# Designing an antibody against the molybdopterin synthase sulfur carrier subunit

The surface this binder covers is a patch of helices and adjoining loops, mixing aromatic, polar and charged side chains, on the bacterial molybdopterin synthase sulfur carrier subunit. All structures and binding changes here are computed predictions, not experimental observations.

Target sequence: MGPAPTITIHVPGPLRTYCAGAAQLSISAHTVRAALEDLEWSQSALYRNVCDETGTLRRHLNVFVNADNVRDLDGIDTTLTPGDVLTILPAVSGG

Starting antibody Fv: VH: QVQLVQSGAEVKKPGASVKVSCKASGYTFTDRIMHWVRQAPGQGLEWMGYIRPKSGTTKYNEKFRGKATMTSDTSASTAYMELSSLRSDDTAVYYCARTGERGNFLAYWGQGTTVTVSS VL: DIVMTQSPSTLSASVGDRVTITCKASQDIIKMLAWYQQKPGKAPKLLISDASKLQSGVPSRFSGSGSGTEFTLTISSLQPDDFATYFCQQDFTGPLTFGQGTKLEIK

Predicted complex (target, then binder):
Amino acid sequence: MGPAPTITIHVPGPLRTYCAGAAQLSISAHTVRAALEDLEWSQSALYRNVCDETGTLRRHLNVFVNADNVRDLDGIDTTLTPGDVLTILPAVSGG
Amino acid sequence: QVQLVQSGAEVKKPGASVKVSCKASGYTFTDRIMHWVRQAPGQGLEWMGYIRPKSGTTKYNEKFRGKATMTSDTSASTAYMELSSLRSDDTAVYYCARTGERGNFLAYWGQGTTVTVSS
Amino acid sequence: DIVMTQSPSTLSASVGDRVTITCKASQDIIKMLAWYQQKPGKAPKLLISDASKLQSGVPSRFSGSGSGTEFTLTISSLQPDDFATYFCQQDFTGPLTFGQGTKLEIK
């Protein structure tokens, strides 16, 4: 396996307090799952607000790889490439 | 009961390497990150890095990149940390430690492995 | 990296004293702070997580408080078993960092 690609995570405004106000984070991960697992360690406060106790993305949040919702890809097992952007967004209730 | 049992004390010469083991019991080894922390004589605690046994993924404190190599053997429920090119300032107690249910507080600690590097 | 600074470095006290140890973080860590006790030759023991959450089996004379950048560990009535070194540690972001320690000694 080659080195994990460096990707950017875009953090929505309401969650930025949990990563010292950062709008973006840079991490290296092969998949969305690995990126979330990295947050559990590297950004523990943010992770607690993105994932639940089982490591599942909280149901009121969506995650995009570039323009694509991971639901339309391989879910959290979606593979990442260098320069990919992971965007965390609130899901719209009622839909 | 969660238990972390580490390998015994080591005395090494400069330039050698050492591999410390940490055998886990009382939980599913692949479910939790294993951290490594060092403590030089009379000094405080320094986080060295971790391994996630399920995937083999590691993260290192930049200070220890190239010095420490963390691996695991899931069939033996054992984490390992190898230190290479030992120097006298690598003399320390090395701990493995596991987090609690959530967060990165270290709820479970091994007994420590003393590594002494001397001529 | 977040720098954790403890004060004092050494504290001399008598049994029965009220003791306070301070930990300052180099940036806002909300309440993502733990306290550990370490006795000579032993591994650290987790006392408090999330600034104030007392761990199971830890005597109630131990308490933690604070948020943001300043945190305290208080021992309300010092017992002989409490002479040890105390470390704070942040878990807001990696790398995990510890304070330099406070050695609590018998006066």

HC and LC mark the binder's heavy and light chains, and residues without either label belong to the target. Numbering runs sequentially along each chain. Each trial mutates the running best, beginning with the starting design.

## Trial 1

Q: HC F105, in CDR-H3, has no steady contact with the target. Would HC F105->Y disrupt binding?

A: No, it enhances predicted binding and is kept. The tyrosine grazes R48, and LC M32 gains contact with S44. The added hydroxyl may suit these polar surroundings.

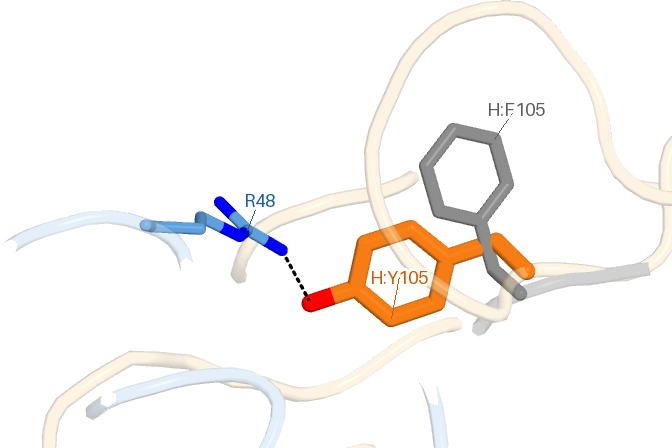
HC F105->Y beside R48, with the old side chain gray, the new one orange and the target blue. Only one of the repeated predictions is pictured each time, with dashes for its possible hydrogen bonds; the description keeps to bonds found in a majority of the models.

## Trial 2

Q: LC T93, in CDR-L3, only brushes S42 and Q43. Would LC T93->Q strengthen the binder's grip?

A: Yes, modelled binding strengthens, and the mutation carries forward. Glutamine lies against Q43 and hydrogen-bonds to it, probably because its amide reaches farther than threonine's hydroxyl. LC F92 also gains a backbone hydrogen bond with A45.

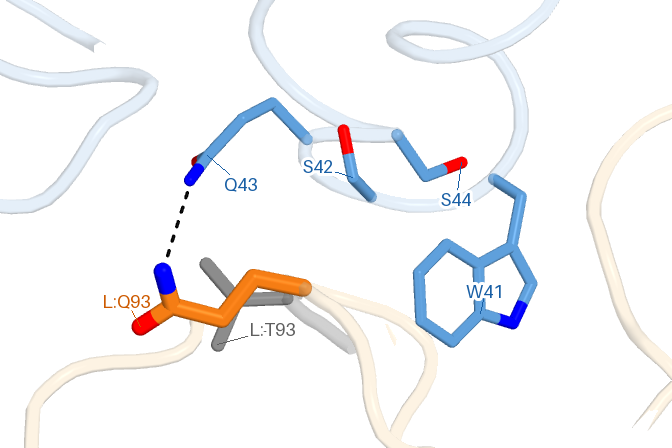
LC T93->Q with W41, S42, Q43 and S44.

## Trial 3

Q: LC F92 rests on Y18, C19, A20 and A45, while its backbone hydrogen-bonds to those of S44 and A45. Could you tell me whether LC F92->L loses or gains affinity?

A: It loses a great deal of predicted affinity and is dropped. The binder shifts, leaving leucine just skimming S42, Q43 and S44, and LC G94 loses its backbone bond to S42. The broad aromatic ring seems to seat the whole loop.

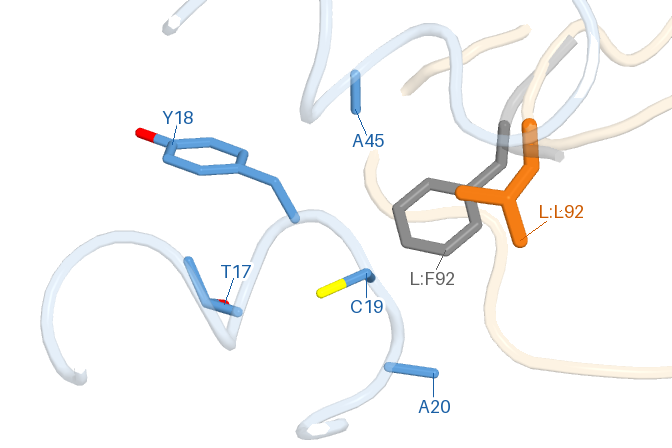
LC F92->L with Y18, C19, A20 and A45.

## Trial 4

Q: HC N104, in CDR-H3, hydrogen-bonds to the backbone of E40. Does the binder bind better with HC N104->H?

A: No, it is predicted to bind worse, so asparagine stays. Histidine keeps the bond and presses against E40, but LC M32 loses contact with S44. The ring may be too bulky here.

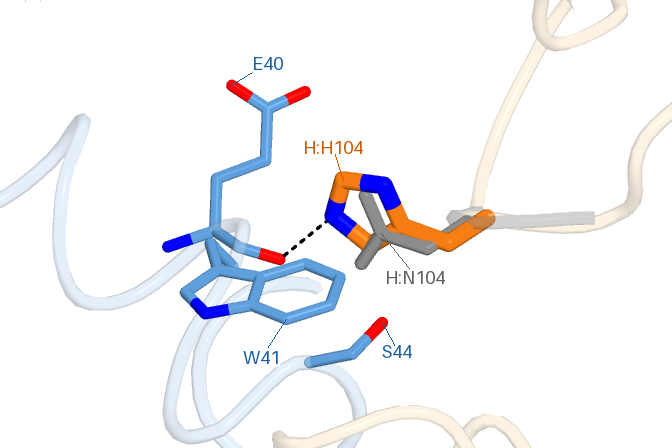
HC N104->H with E40, W41 and S44.

## Trial 5

Q: HC E101, in CDR-H3, makes no lasting contact, and LC L96, in CDR-L3, hardly reaches W41. Would you estimate that HC E101->R + LC L96->P improves, impairs or maintains binding?

A: It likely improves binding, as modelled, and both mutations are kept. Proline sits against W41, and arginine lightly touches E53. Ring-on-ring packing could help, as could replacing a negative charge with a positive one near E53, but their effects cannot be separated.

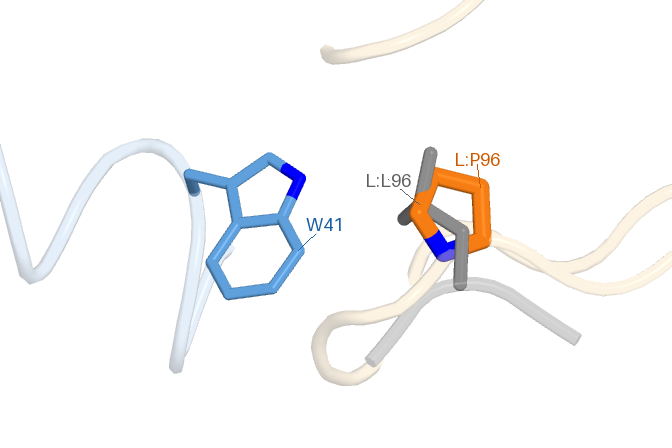
LC L96->P beside W41.

## Trial 6

Q: HC T99, in CDR-H3, has no stable contact, while LC Q93 touches and hydrogen-bonds to Q43. Should HC T99->D + LC Q93->M bind worse than the running best?

A: Yes, it is computed to bind worse, and neither is kept. Methionine touches Q43 without the hydrogen bond, aspartate makes no steady contact, and HC R102 loses its hold on R48. The missing amide or the new charge could be responsible.

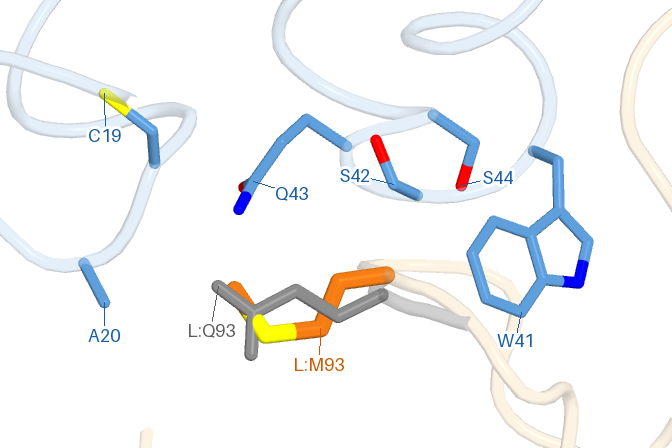
LC Q93->M with S42, Q43 and S44.

## Trial 7

Q: HC N104 still bonds to the E40 backbone. Would HC N104->I disrupt binding?

A: Yes, predicted binding is severely disrupted, and the running best stands. Isoleucine lies against W41 and S44, but its side chain cannot hydrogen-bond, and LC Q93 lets go of Q43. Together with histidine's result, this suggests the position needs both compactness and polarity.

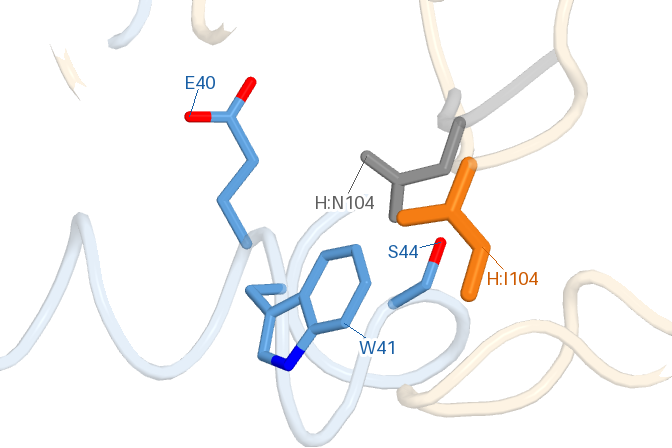
HC N104->I with E40, W41 and S44.

## Trial 8

Q: HC K59, in CDR-H2, forms a salt bridge with D38, and LC G94, in CDR-L3, bonds backbone to backbone with W41 and S42. Would HC K59->R + LC G94->Y strengthen the grip?

A: No, the modelled grip weakens, and both are dropped. Arginine keeps the bridge and touches W41, while tyrosine hydrogen-bonds to E40 and contacts E40, W41 and S44. The binder shifts, gaining some bonds but losing those from HC R52 and HC R102 to the E37 and R48 backbones. Tyrosine's bulk may force the move, though neither mutation is tested alone.

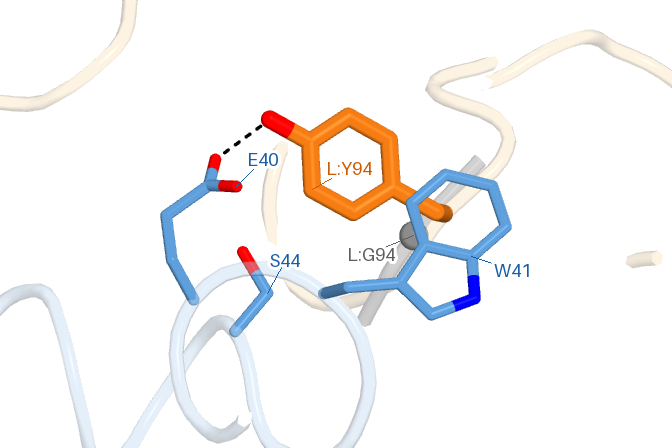
LC G94->Y with E40, W41 and S44, the old binder superimposed on the new pose.

## Trial 9

Q: LC I30, in CDR-L1, leans on Y18. Does LC I30->L lose or gain affinity relative to the running best?

A: Neither gain nor loss is predicted, so isoleucine stays. Leucine also meets Y18, although LC F92 loses its backbone bond to A45. Either aliphatic shape appears adequate against this ring.

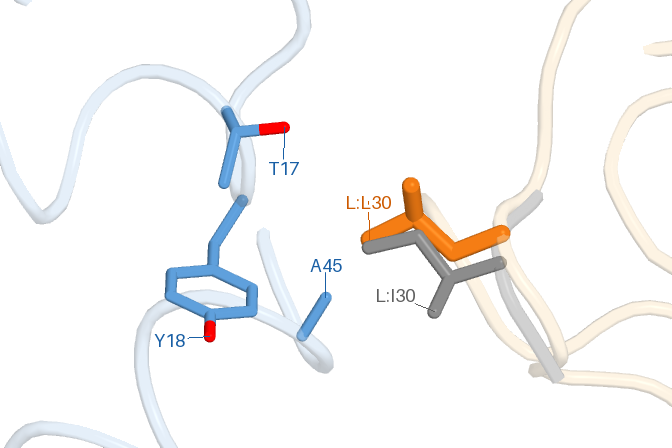
LC I30->L with T17, Y18 and A45.

## Trial 10

Q: HC R102, in CDR-H3, hydrogen-bonds to the backbones of R48, C51 and D52 and touches R48 and E53, with its charge near the positive R48 and R58. Is binding better with HC R102->H?

A: No, computed binding is about the same, and histidine is not adopted. It retains only the E53 contact, and LC M32 loses touch with R48. Reduced charge repulsion may offset the lost bonds.

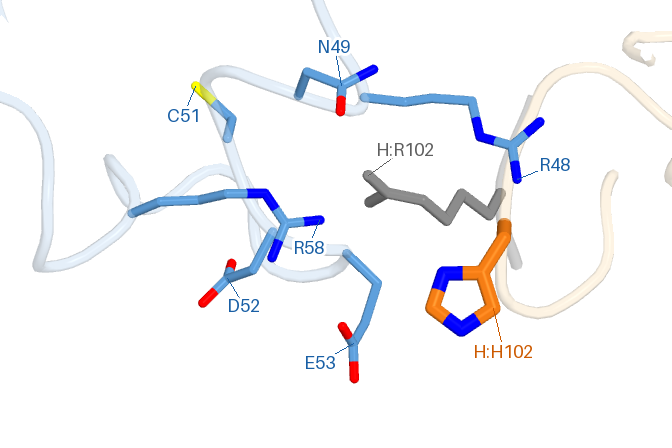
HC R102->H with R48, C51, D52, E53 and R58.

## Trial 11

Q: LC I30 and LC F92 both contact Y18, and LC F92 also covers A20 and A45. Would you expect LC I30->V + LC F92->I to improve, impair or maintain binding?

A: It is expected to impair binding greatly and is discarded. The binder cannot be placed reliably, so no contacts explain the result. Losing the aromatic ring is a plausible cause given trial 3, but the smaller valine may contribute.

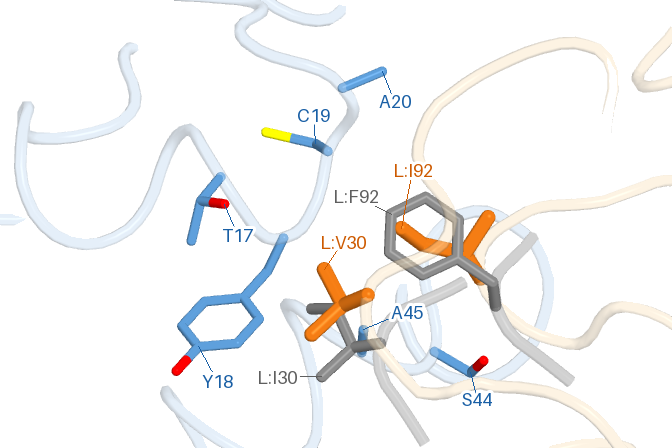
LC I30->V + LC F92->I with Y18, A20, S44 and A45.

## Trial 12

Q: HC R102 bonds to the R48, C51 and D52 backbones, and LC M32, in CDR-L1, spans S44, A45 and R48. Should HC R102->P + LC M32->I bind worse than the running best?

A: Yes, predicted binding is worse, so the pair is set aside. Proline touches only R48 and isoleucine only A45, although HC Y105 and LC D91 gain bonds to R48. Isoleucine's shorter reach may matter, but this pair cannot isolate it.

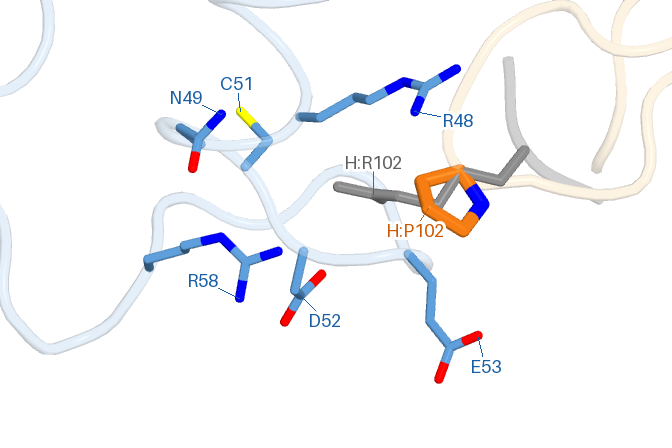
HC R102->P with R48, C51, D52 and E53.

## Trial 13

Q: LC Q93 holds Q43 through packing and a hydrogen bond. Would LC Q93->T disrupt binding?

A: Yes, modelled binding suffers, and glutamine stays. Threonine makes only glancing contacts from W41 to S44, and LC M32 parts from R48. This mirrors trial 2 and supports the value of a long polar side chain here.

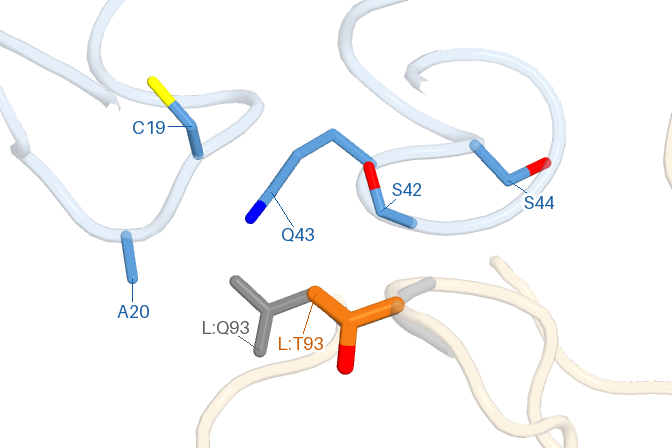
LC Q93->T with S42, Q43 and S44.

## Trial 14

Q: HC I33, in CDR-H1, has no steady contact, while HC R102 bonds to the target backbone near positive R48 and R58. Would HC I33->M + HC R102->P strengthen the grip?

A: Yes, predicted binding strengthens, and both are kept. Methionine reaches E40, proline rests on R48, and HC R101 gains a hydrogen bond to the E53 backbone. Added packing and less repulsion may both help. The same proline appears in trial 12's poorer pair, so its partner seems to matter, but neither mutation earns sole credit.

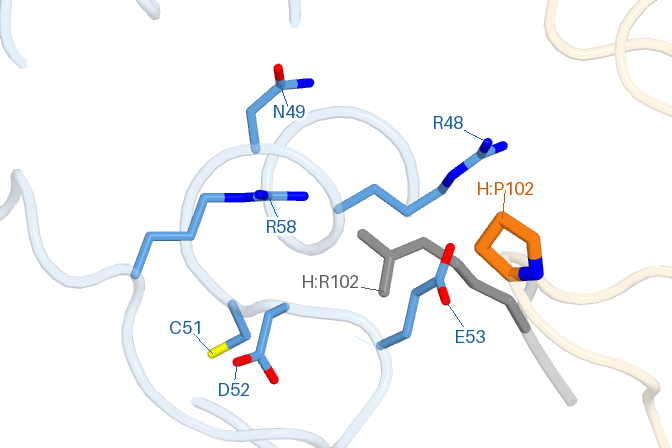
HC R102->P with R48, E53 and R58.

## Trial 15

Q: HC K59 pairs with the negative D38. Could you tell me whether HC K59->L loses or gains affinity?

A: Computed affinity falls sharply, so lysine stays. Leucine contacts W41 but cannot form the salt bridge, and HC R101, HC P102 and HC N104 lose links to E53, R48 and E40. The charge pair probably helps position the heavy chain.

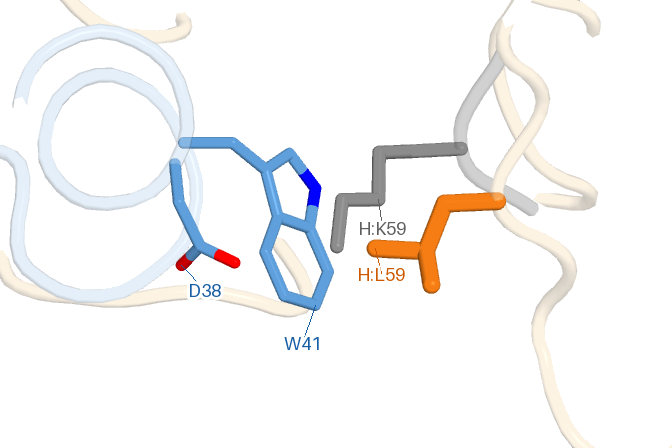
HC K59->L with D38 and W41.

## The final design

The overall best comes from trial 14 and is predicted to bind far better than the start, with a confidently modelled interface. It carries HC I33->M + HC E101->R + HC R102->P + HC F105->Y + LC T93->Q + LC L96->P.

Final sequence: VH: QVQLVQSGAEVKKPGASVKVSCKASGYTFTDRMMHWVRQAPGQGLEWMGYIRPKSGTTKYNEKFRGKATMTSDTSASTAYMELSSLRSDDTAVYYCARTGRPGNYLAYWGQGTTVTVSS VL: DIVMTQSPSTLSASVGDRVTITCKASQDIIKMLAWYQQKPGKAPKLLISDASKLQSGVPSRFSGSGSGTEFTLTISSLQPDDFATYFCQQDFQGPPTFGQGTKLEIK

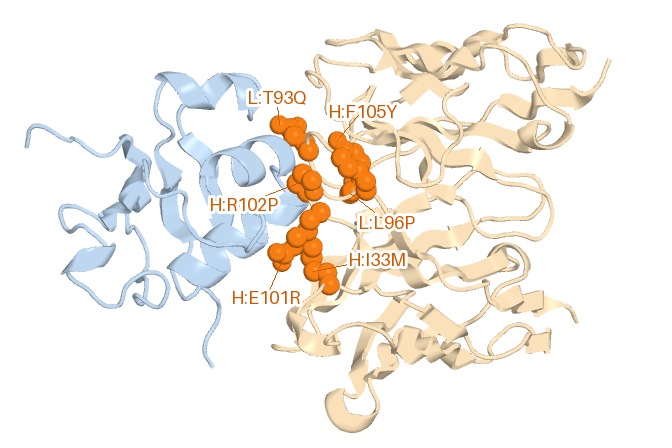
The final complex, with the target pale blue, the binder pale orange and the mutated side chains as orange spheres.

## What this target wants

The predictions favor a binder that surrounds W41 with rings, here HC W47, HC Y50, LC P95 and LC P96, and pairs its CDR-L3 backbone with the stretch from W41 to A45. That loop does best with an aromatic at LC 92 over Y18 to A20 and a long amide at LC 93 for Q43. Nearby, either isoleucine or leucine at LC 30 serves Y18.

Along the acidic side, the predictions favor a positive charge at HC 59 for D38 and a compact hydrogen-bond donor at HC 104 for the E40 backbone. HC R52 and HC M33 also meet E40, and HC R101 meets E53. Around R48, LC D50 supplies a countercharge, LC M32 adds packing, tyrosine is preferred to phenylalanine at HC 105, and HC 102 need not be arginine.

The predictions argue most strongly against aliphatic replacements at LC 92, HC 104 and HC 59, and more tentatively against bulk at LC 94. In these models, extra packing on W41 does not make up for losing the D38 salt bridge or the hydrogen bond to the E40 backbone.